# Editing a nanobody against a ubiquitin-like domain

The surface this nanobody covers runs from exposed strands across to a neighbouring helix, with hydrophobic side chains in the middle and charged ones around them. It belongs to a ubiquitin-like domain-containing protein from Archelosauria.

Target sequence: MDTLRRSLSRWKRYHIKVHLADEDLMMPLTVKPRDTVMDLRAYLVREGVTSWKKTFYYNSRQLEEHETLKEANIQNGSVLLLVSNKR

Starting nanobody: ELQLVESGGGLVQAGGSLTVSCAASGDIIRFGRMGWSRQAPGKERELVAEINFLGRANYADTVKGRFTISRDNAKNTLYLQMNSLKPEDTAMYYCAAKGADPDTRGFNHWGQGTQVTVSG

A model of the two together, with the target as the first chain:
Amino acid sequence: MDTLRRSLSRWKRYHIKVHLADEDLMMPLTVKPRDTVMDLRAYLVREGVTSWKKTFYYNSRQLEEHETLKEANIQNGSVLLLVSNKR
Amino acid sequence: ELQLVESGGGLVQAGGSLTVSCAASGDIIRFGRMGWSRQAPGKERELVAEINFLGRANYADTVKGRFTISRDNAKNTLYLQMNSLKPEDTAMYYCAAKGADPDTRGFNHWGQGTQVTVSG
Repeated sequence: MDTLRRSLSRWKRYHIKVHLADEDLMMPLTVKPRDTVMDLRAYLVREGVTSWKKTFYYNSRQLEEHETLKEANIQNGSVLLLVSNKR
Repeated sequence: ELQLVESGGGLVQAGGSLTVSCAASGDIIRFGRMGWSRQAPGKERELVAEINFLGRANYADTVKGRFTISRDNAKNTLYLQMNSLKPEDTAMYYCAAKGADPDTRGFNHWGQGTQVTVSG
């Protein structure tokens, strides 16, 4: 059971959106349950979409960099908020 | 299945201007980055311009100041405005896109190209 479930989860993909709050834009992403918040940030930084200083939120909770999307209960169709710490 | 189709190529005199377009069969907001590459006969394909999701652009030194890339998400279209064209700009111009997927590293969607010929 666990071995098969781990194997199937390796292939699973979520189609999520990141709400870029400062830009008021919705950016679609294709991600994996085992991706960490840091993995998403690194991608967005690499693409010039964000900086290391913005904060991810999901369901009004600030996400920690090391947690996986699965641990954060993010799933297909989820919308994450990315917002600048500067007000 | 995303398709990218270029158009607008043709014959133009040196010093002239031309806009090439790239129509996408789906929403281009799914791409974190899009770009134009070109390949002249006997040369390797080279990146000409690229534009990220926020509209920030980078250009090859050989075209900077003369070419402008833009994306229109509402029309699902990528543009390359080419001004002050030179015979050296003669090439097949390819539209390219990169999926918004953390595992994808390079352009993984390509069009078939549109020919731009600049005569002196």

Nothing here has been assayed: every structure and every effect on binding is a model's prediction. Numbering is sequential along each chain, not by an antibody scheme, and all edits are to the binder.

At the start, the binder's CDR1 loop touches target Pro28 and Glu47, while CDR2 lays Phe53 over target Leu20, Leu25 and Met27. CDR3 runs beside the target strand at Thr30 and reaches the helix.

## Step 1: Positions 29 and 102

The edits are isoleucine 29 to tryptophan in CDR1 and proline 102 to leucine in CDR3. Ile29 rests on target Pro28; Pro102 lies against target Val31 and Tyr43, its backbone hydrogen-bonded to Arg46. My read of the prediction is no real difference, so the starting sequence remains the working design.

Trp29 finds no steady partner, while Leu102 pairs backbones with target Thr30 and touches Val31, Asp35, Asp39, Leu40 and Tyr43. A loss and a gain may be cancelling.

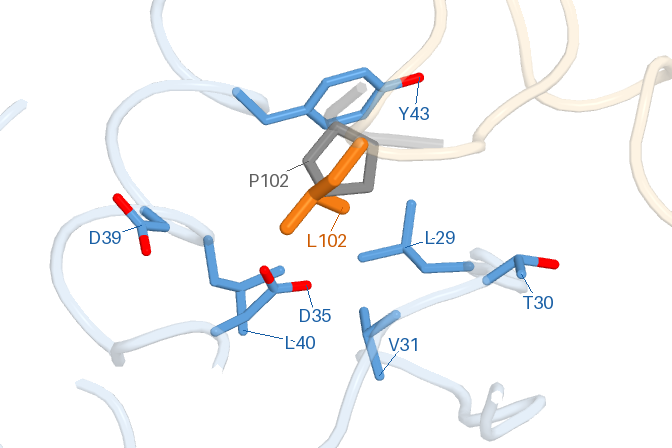
Proline 102 to leucine, with the old side chain gray, the new one orange, and target residues including Val31, Leu40 and Tyr43 blue. In every panel, a dashed line is a polar contact in that particular model; the text goes by what most predictions agree on, which may be fewer bonds.

## Step 2: Positions 54 and 103

Leucine 54 to lysine alters a CDR2 contact with target Glu23 and Val49. Aspartate 103 to lysine reverses a CDR3 charge that pairs with target Lys32, near Asp35. For this mutant, predicted binding is greatly diminished, and both edits are dropped.

The complex cannot be modelled reliably. Repulsion from target Lys32 is plausible, but neither edit is tested alone.

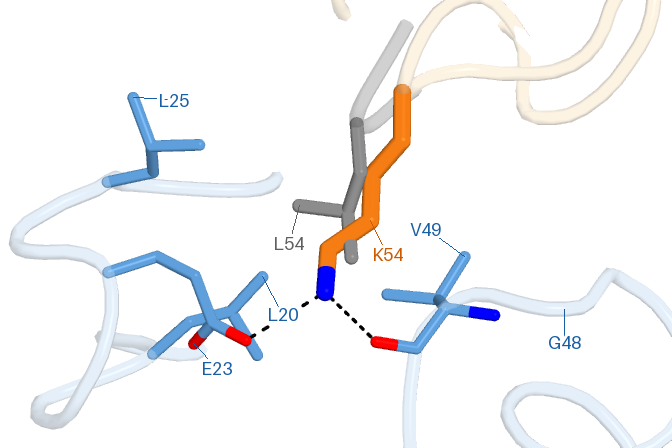
Leucine 54 to lysine, near target Glu23, Leu25 and Val49.

## Step 3: Position 99

Glycine 99 to aspartate adds a side chain where CDR3 only grazes target Tyr43. Predicted affinity is up, and Asp99 enters the working design.

Asp99 itself still hardly meets the target. Elsewhere, binder Asp103 gains a salt bridge to target Arg13, and binder Pro102 leaves target Val31. The benefit may be indirect, with the loss of a flexible glycine reshaping the loop.

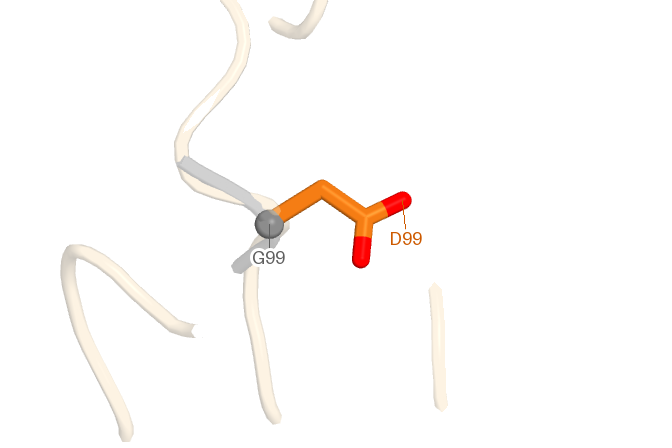
Glycine 99 to aspartate, with no target residue near enough to draw.

## Step 4: Positions 104 and 105

Threonine 104 to aspartate and arginine 105 to lysine both lie in CDR3 near target Arg46, which Thr104 brushes and Arg105 approaches with a like charge. I read the prediction as a loss in affinity, and neither edit is kept.

Neither new residue holds a steady target contact. Separating like charges ought to help, so the contacts leave this result unexplained.

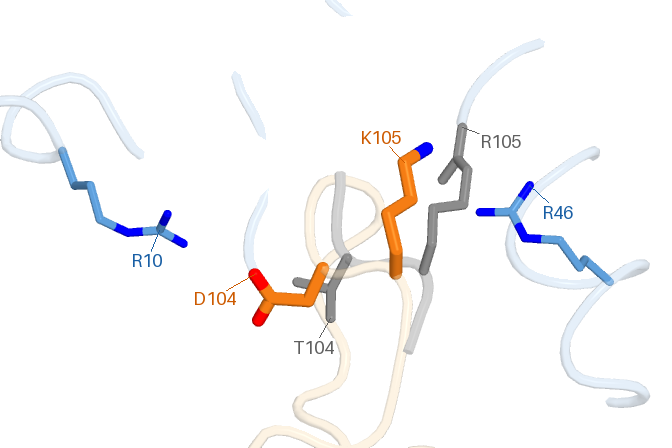
Threonine 104 to aspartate and arginine 105 to lysine, with target Arg10 and Arg46.

## Step 5: Position 102

Proline 102 to valine replaces a residue that now leans on target Tyr43 and bonds through its backbone to Arg46. The mutant's modelled binding is enhanced, and Val102 is carried forward.

Val102 touches target Leu29 and Val31 and forms a backbone hydrogen bond with Thr30. Binder Lys98 also settles against target Glu47, and the backbone of binder Asp99 bonds to target Tyr43. Unlike proline, valine has a backbone NH, which probably helps the loop pair with the target strand, as with leucine in step 1.

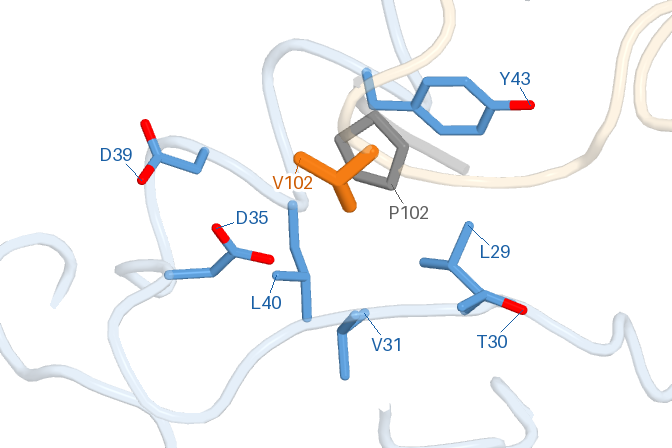
Proline 102 to valine, beside target Leu29, Thr30 and Val31.

## Step 6: Positions 32 and 102

Glycine 32 to serine changes a CDR1 residue that skims target Met27, Tyr43 and Glu47. Valine 102 to isoleucine enlarges the residue beside target Leu29, Thr30 and Val31. Computed affinity goes up, and both edits join the working design.

Ser32 hydrogen-bonds to target Tyr43 and Glu47, and binder Arg33 gains a bond to the backbone of target Arg46. Ile102 keeps target Thr30 and Val31, trading Leu29 for Asp35, Asp39 and Tyr43. The new hydroxyl, the fuller packing or both could be responsible.

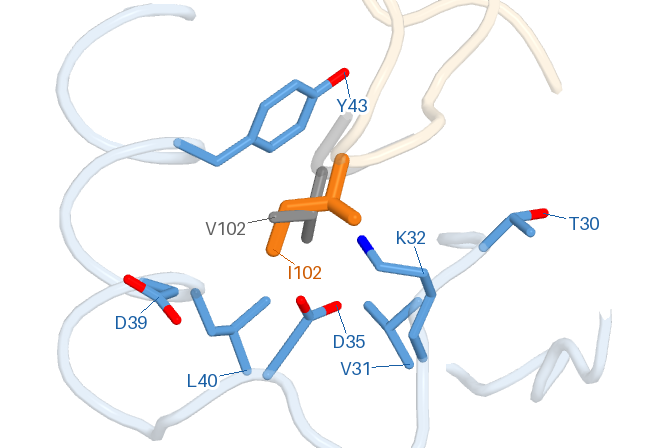
Valine 102 to isoleucine, among target Val31, Asp35, Asp39 and Tyr43.

## Step 7: Position 100

The edit is alanine 100 to arginine. This CDR3 alanine sits on target Leu29 and pairs backbones with Thr30. My read is a large predicted loss in affinity, so alanine stays.

Arg100 keeps the backbone bond but lies on target Pro28, and binder Arg105 meets target Arg46. Binder Ile29 and Phe53 lose target Pro28 and Leu20 respectively, and binder Ser32 loses its bond to target Tyr43. The long side chain seems to displace the other loops.

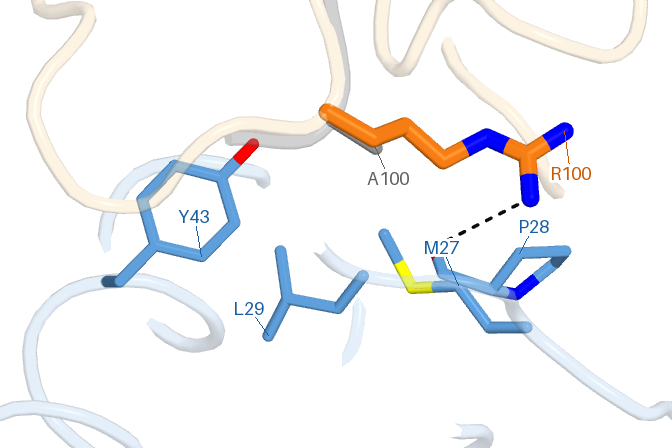
Alanine 100 to arginine, near target Met27, Pro28, Leu29 and Tyr43.

## Step 8: Position 29

Isoleucine 29 to arginine changes the CDR1 contact with target Pro28. Predicted binding is preserved in this mutant, and the working design keeps isoleucine.

Arg29 only brushes the proline, suggesting that this packing contributes little.

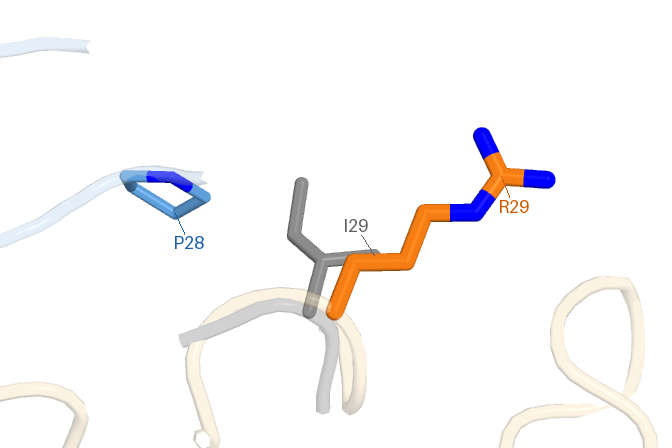
Isoleucine 29 to arginine, beside target Pro28.

## Step 9: Position 33

Arginine 33 to glutamine replaces a CDR1 residue that salt-bridges target Glu47 and bonds to the backbones of Arg46 and Glu47. Predicted affinity is flat, and arginine stays.

Gln33 hydrogen-bonds to both the side chain and backbone of target Glu47, while binder Lys98 stops packing there. Neutral hydrogen bonds apparently can stand in for the charge pair.

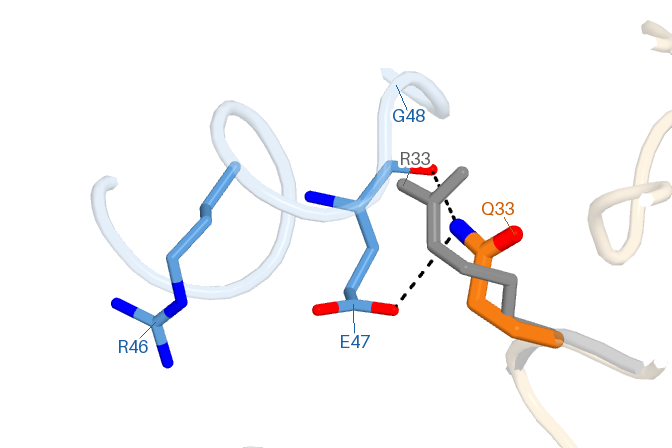
Arginine 33 to glutamine, with target Arg46, Glu47 and Gly48.

## Step 10: Positions 54 and 101

Leucine 54 to arginine comes with aspartate 101 to glutamate. Leu54 touches target Glu23 and Val49; Asp101, in CDR3, salt-bridges target Arg13, rests on Thr30 and bonds through its backbone to Tyr43. I read a steep loss in predicted affinity, and both are discarded.

Glu101 keeps those contacts, and Arg54 gains a salt bridge to target Glu23 and a bond to Val49. However, binder Arg33 and Asn52 lose bonds to the target backbone at Glu47 and Gly48. New contacts may come at the cost of established ones, though the edit responsible is uncertain.

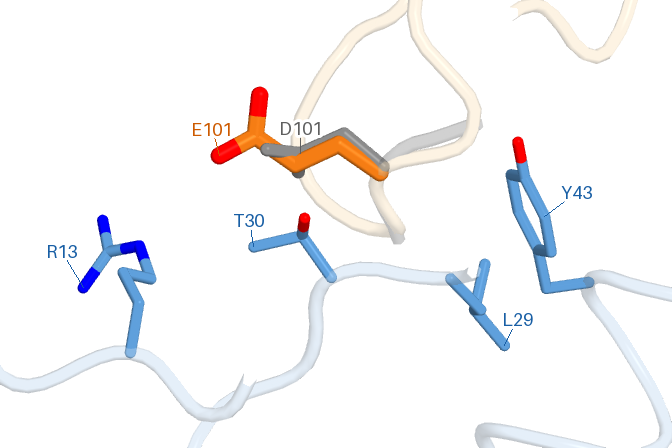
Aspartate 101 to glutamate, near target Arg13, Thr30 and Tyr43.

## Step 11: Position 54

Leucine 54 to alanine trims the side chain lying on target Glu23 and Val49. The mutant's computed binding is preserved, and the working design is unchanged.

Ala54 only skims target Leu25 and Val49, and binder Phe53 loses target Leu20. Leucine's bulk appears dispensable here.

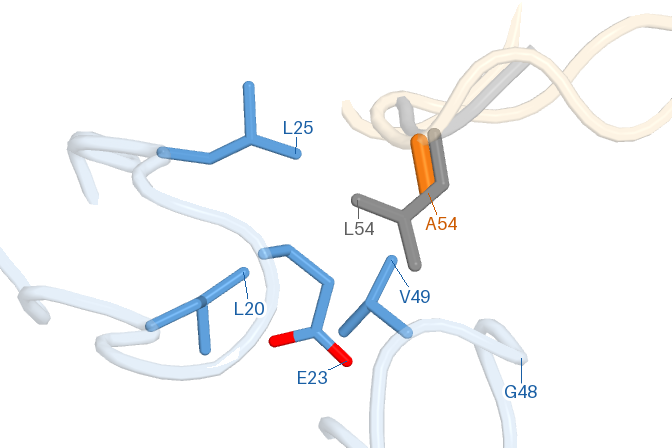
Leucine 54 to alanine, with target Glu23, Leu25 and Val49.

## Step 12: Positions 100 and 101

Alanine 100 to arginine and aspartate 101 to isoleucine alter the CDR3 pair that contacts target Arg13, Leu29, Thr30 and Tyr43. Predicted affinity is sharply down, and neither is kept.

No dependable binding geometry emerges. Arg100 is already damaging alone, so the cost of Ile101 cannot be separated.

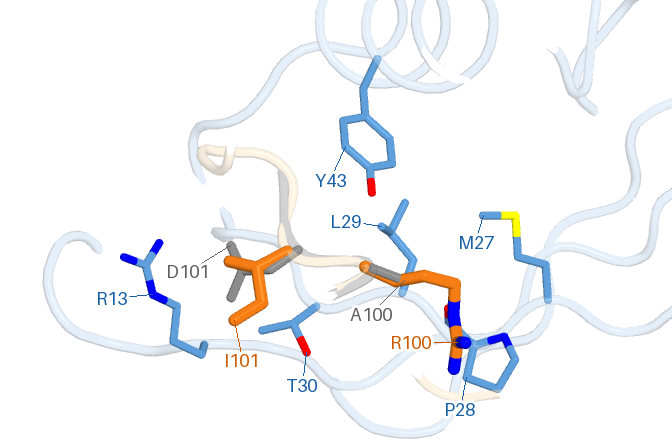
Alanine 100 to arginine and aspartate 101 to isoleucine, near target Arg13, Leu29 and Thr30.

## Step 13: Positions 54 and 100

Leucine 54 to phenylalanine, at target Glu23 and Val49, accompanies alanine 100 to arginine, at target Leu29 and Thr30. My read of the prediction is a large loss, and both are dropped.

Phe54 adds target Leu20, Leu25 and Gly48 to its contacts, and Arg100 spreads from Met27 to Leu29. Yet binder Ile29 leaves target Pro28, and the same bonds break as in step 10. Arg100 could account for the result alone.

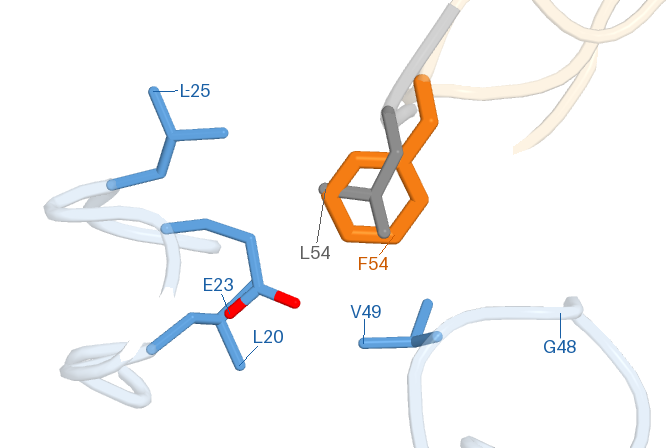
Leucine 54 to phenylalanine, among target Leu20, Glu23, Leu25 and Val49.

## Step 14: Position 101

Aspartate 101 to tyrosine puts an aromatic ring where an acid pairs with target Arg13, beside Thr30 and Tyr43. Modelled binding is greatly diminished in this mutant, so aspartate stays.

The binder cannot be placed with confidence. Lost charge and added bulk are both plausible causes.

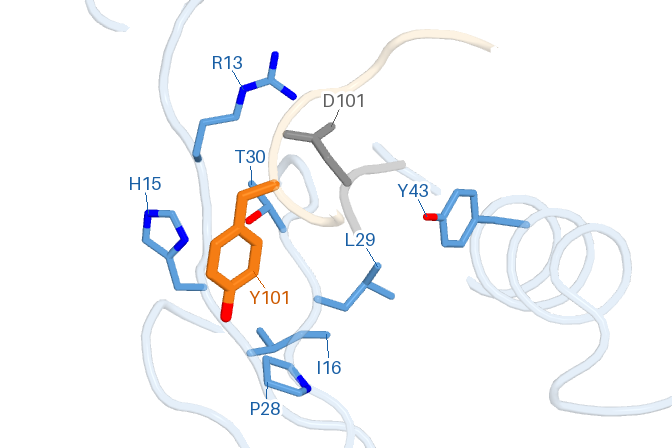
Aspartate 101 to tyrosine, laid onto the earlier design's pose, with target Arg13, His15, Thr30 and Tyr43.

## Step 15: Positions 56 and 100

The edits are arginine 56 to leucine, where CDR2 grazes target Gly48, and alanine 100 to isoleucine, against target Leu29 and Thr30. Computed affinity is far down, and neither is adopted.

Leu56 remains peripheral. Ile100 keeps the backbone bond and covers target Met27 to Leu29, but binder Ile29, Arg33 and Asp103 each lose a contact. The resemblance to step 7 suggests crowding at position 100, although Leu56 may contribute.

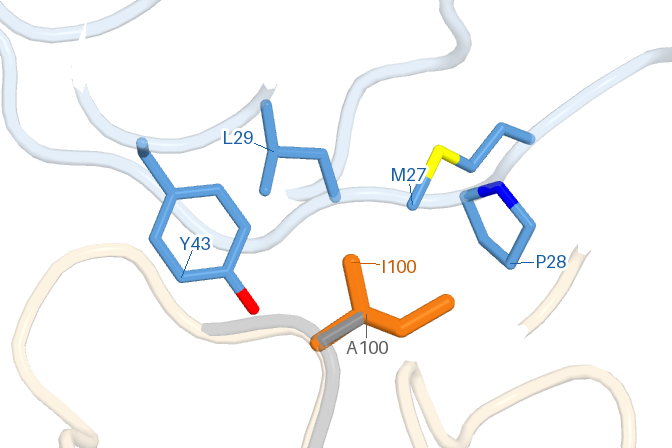
Alanine 100 to isoleucine, beside target Met27, Pro28 and Leu29.

## Step 16: Position 99

Aspartate 99 to methionine changes a residue whose backbone bonds to target Tyr43. I read no real difference in predicted affinity, and aspartate remains.

Met99 makes only glancing contact with that tyrosine. This suggests that step 3 owes more to replacing glycine than to adding charge.

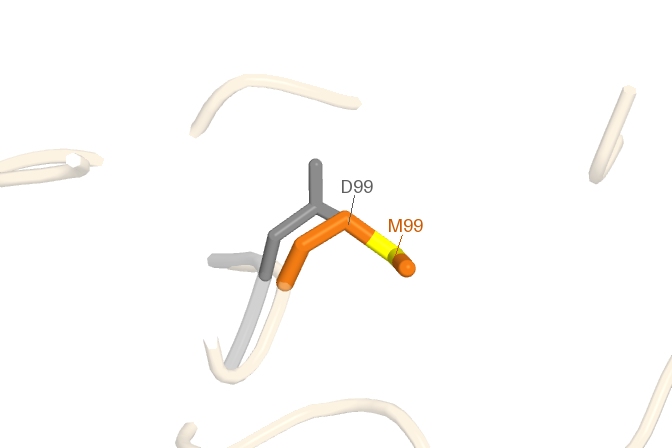
Aspartate 99 to methionine, with no target residue within drawing range.

## Step 17: Positions 32 and 102

Serine 32 to leucine replaces the hydroxyl bonded to target Tyr43 and Glu47. Isoleucine 102 to histidine changes the residue paired with target Thr30 and nestled among Val31, Asp35, Asp39 and Tyr43. The mutant's predicted binding is severely diminished, and both are discarded.

Leu32 touches target Met27, Tyr43 and Glu47 without hydrogen bonds. His102 bonds to target Asp35 but loses the Thr30 pairing. Either set of missing bonds could explain the fall.

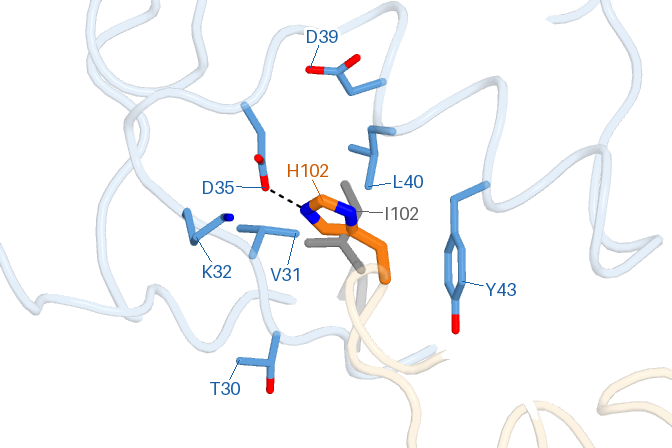
Isoleucine 102 to histidine, near target Thr30, Val31, Asp35 and Tyr43.

## Step 18: Position 101

Aspartate 101 to threonine swaps the partner of target Arg13 for a neutral residue of similar size. Predicted affinity is down, so aspartate stays.

Thr101 retains target Thr30 and Tyr43 but lacks the salt bridge, and binder Arg33 loses its bond to the backbone of target Glu47. Charge probably matters here, and tyrosine's larger penalty suggests that size does too.

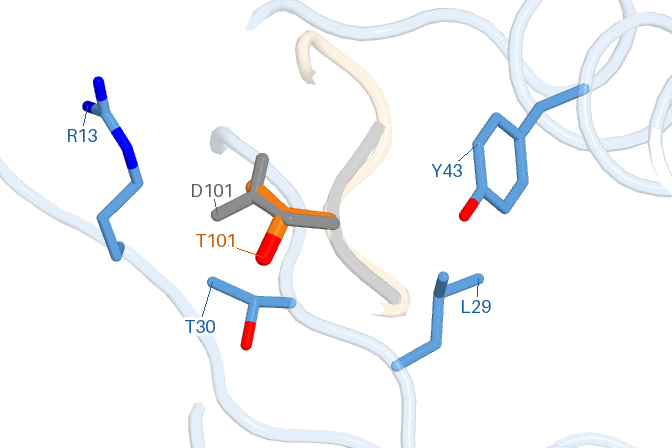
Aspartate 101 to threonine, with target Arg13, Thr30 and Tyr43.

## Step 19: Position 56

Arginine 56 to glutamine neutralizes a CDR2 residue that just reaches target Gly48. My read is no real change in predicted affinity, and arginine is retained.

Gln56 is equally peripheral. Binder Asn52 loses its bond to target Gly48, so that loss alone is unlikely to explain steps 10 and 13.

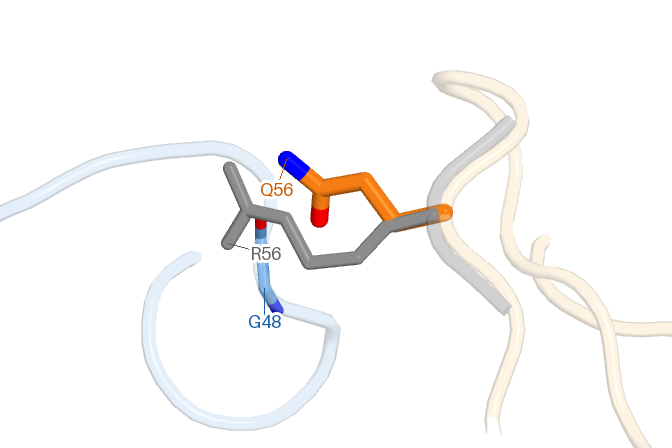
Arginine 56 to glutamine, beside target Gly48.

## The final design

The best design is the one from step 6, predicted to bind far better than the start. Its net edits are glycine 32 to serine, glycine 99 to aspartate and proline 102 to isoleucine.

Final sequence: ELQLVESGGGLVQAGGSLTVSCAASGDIIRFSRMGWSRQAPGKERELVAEINFLGRANYADTVKGRFTISRDNAKNTLYLQMNSLKPEDTAMYYCAAKDADIDTRGFNHWGQGTQVTVSG

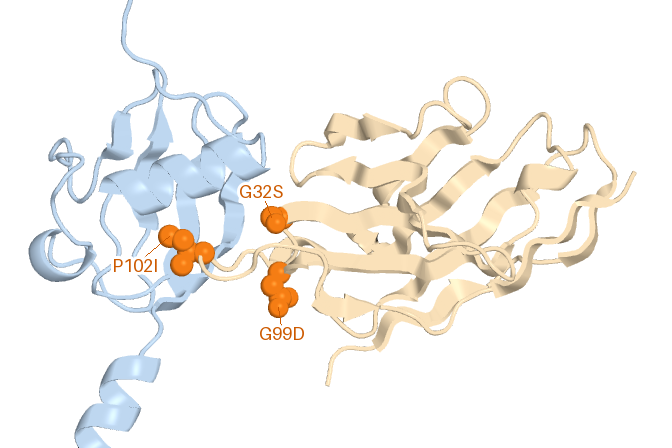
The whole final complex, target pale blue and binder pale orange, with side chains that differ from the start as orange spheres.

## What this target wants

The predictions favor a CDR3 that pairs its backbone with target Thr30 through binder positions 100 and 102. They prefer a small alanine at 100, an aspartate at 101 facing target Arg13, and a branched hydrophobic residue at 102 between strand and helix. Binder Asp103 pairs with target Arg13 and Lys32, and position 99 seems to benefit from replacing glycine.

Alongside, the favored design surrounds target Glu47 with hydrogen-bonding and charged partners: binder Ser32, Arg33, Asn52 and Lys98, with glutamine also acceptable at 33. Binder Phe53, never edited, covers the hydrophobic patch. Arginine at 29, alanine at 54 and glutamine at 56 are tolerated.

The predictions argue against bulk at binder position 100 and against removing the acid at 101. On the weaker evidence of paired edits, they also disfavor positive charge at 54 or 103, leucine at 32 and histidine at 102. Extra contacts are not expected to pay when the side chain making them unseats the neighbouring loops.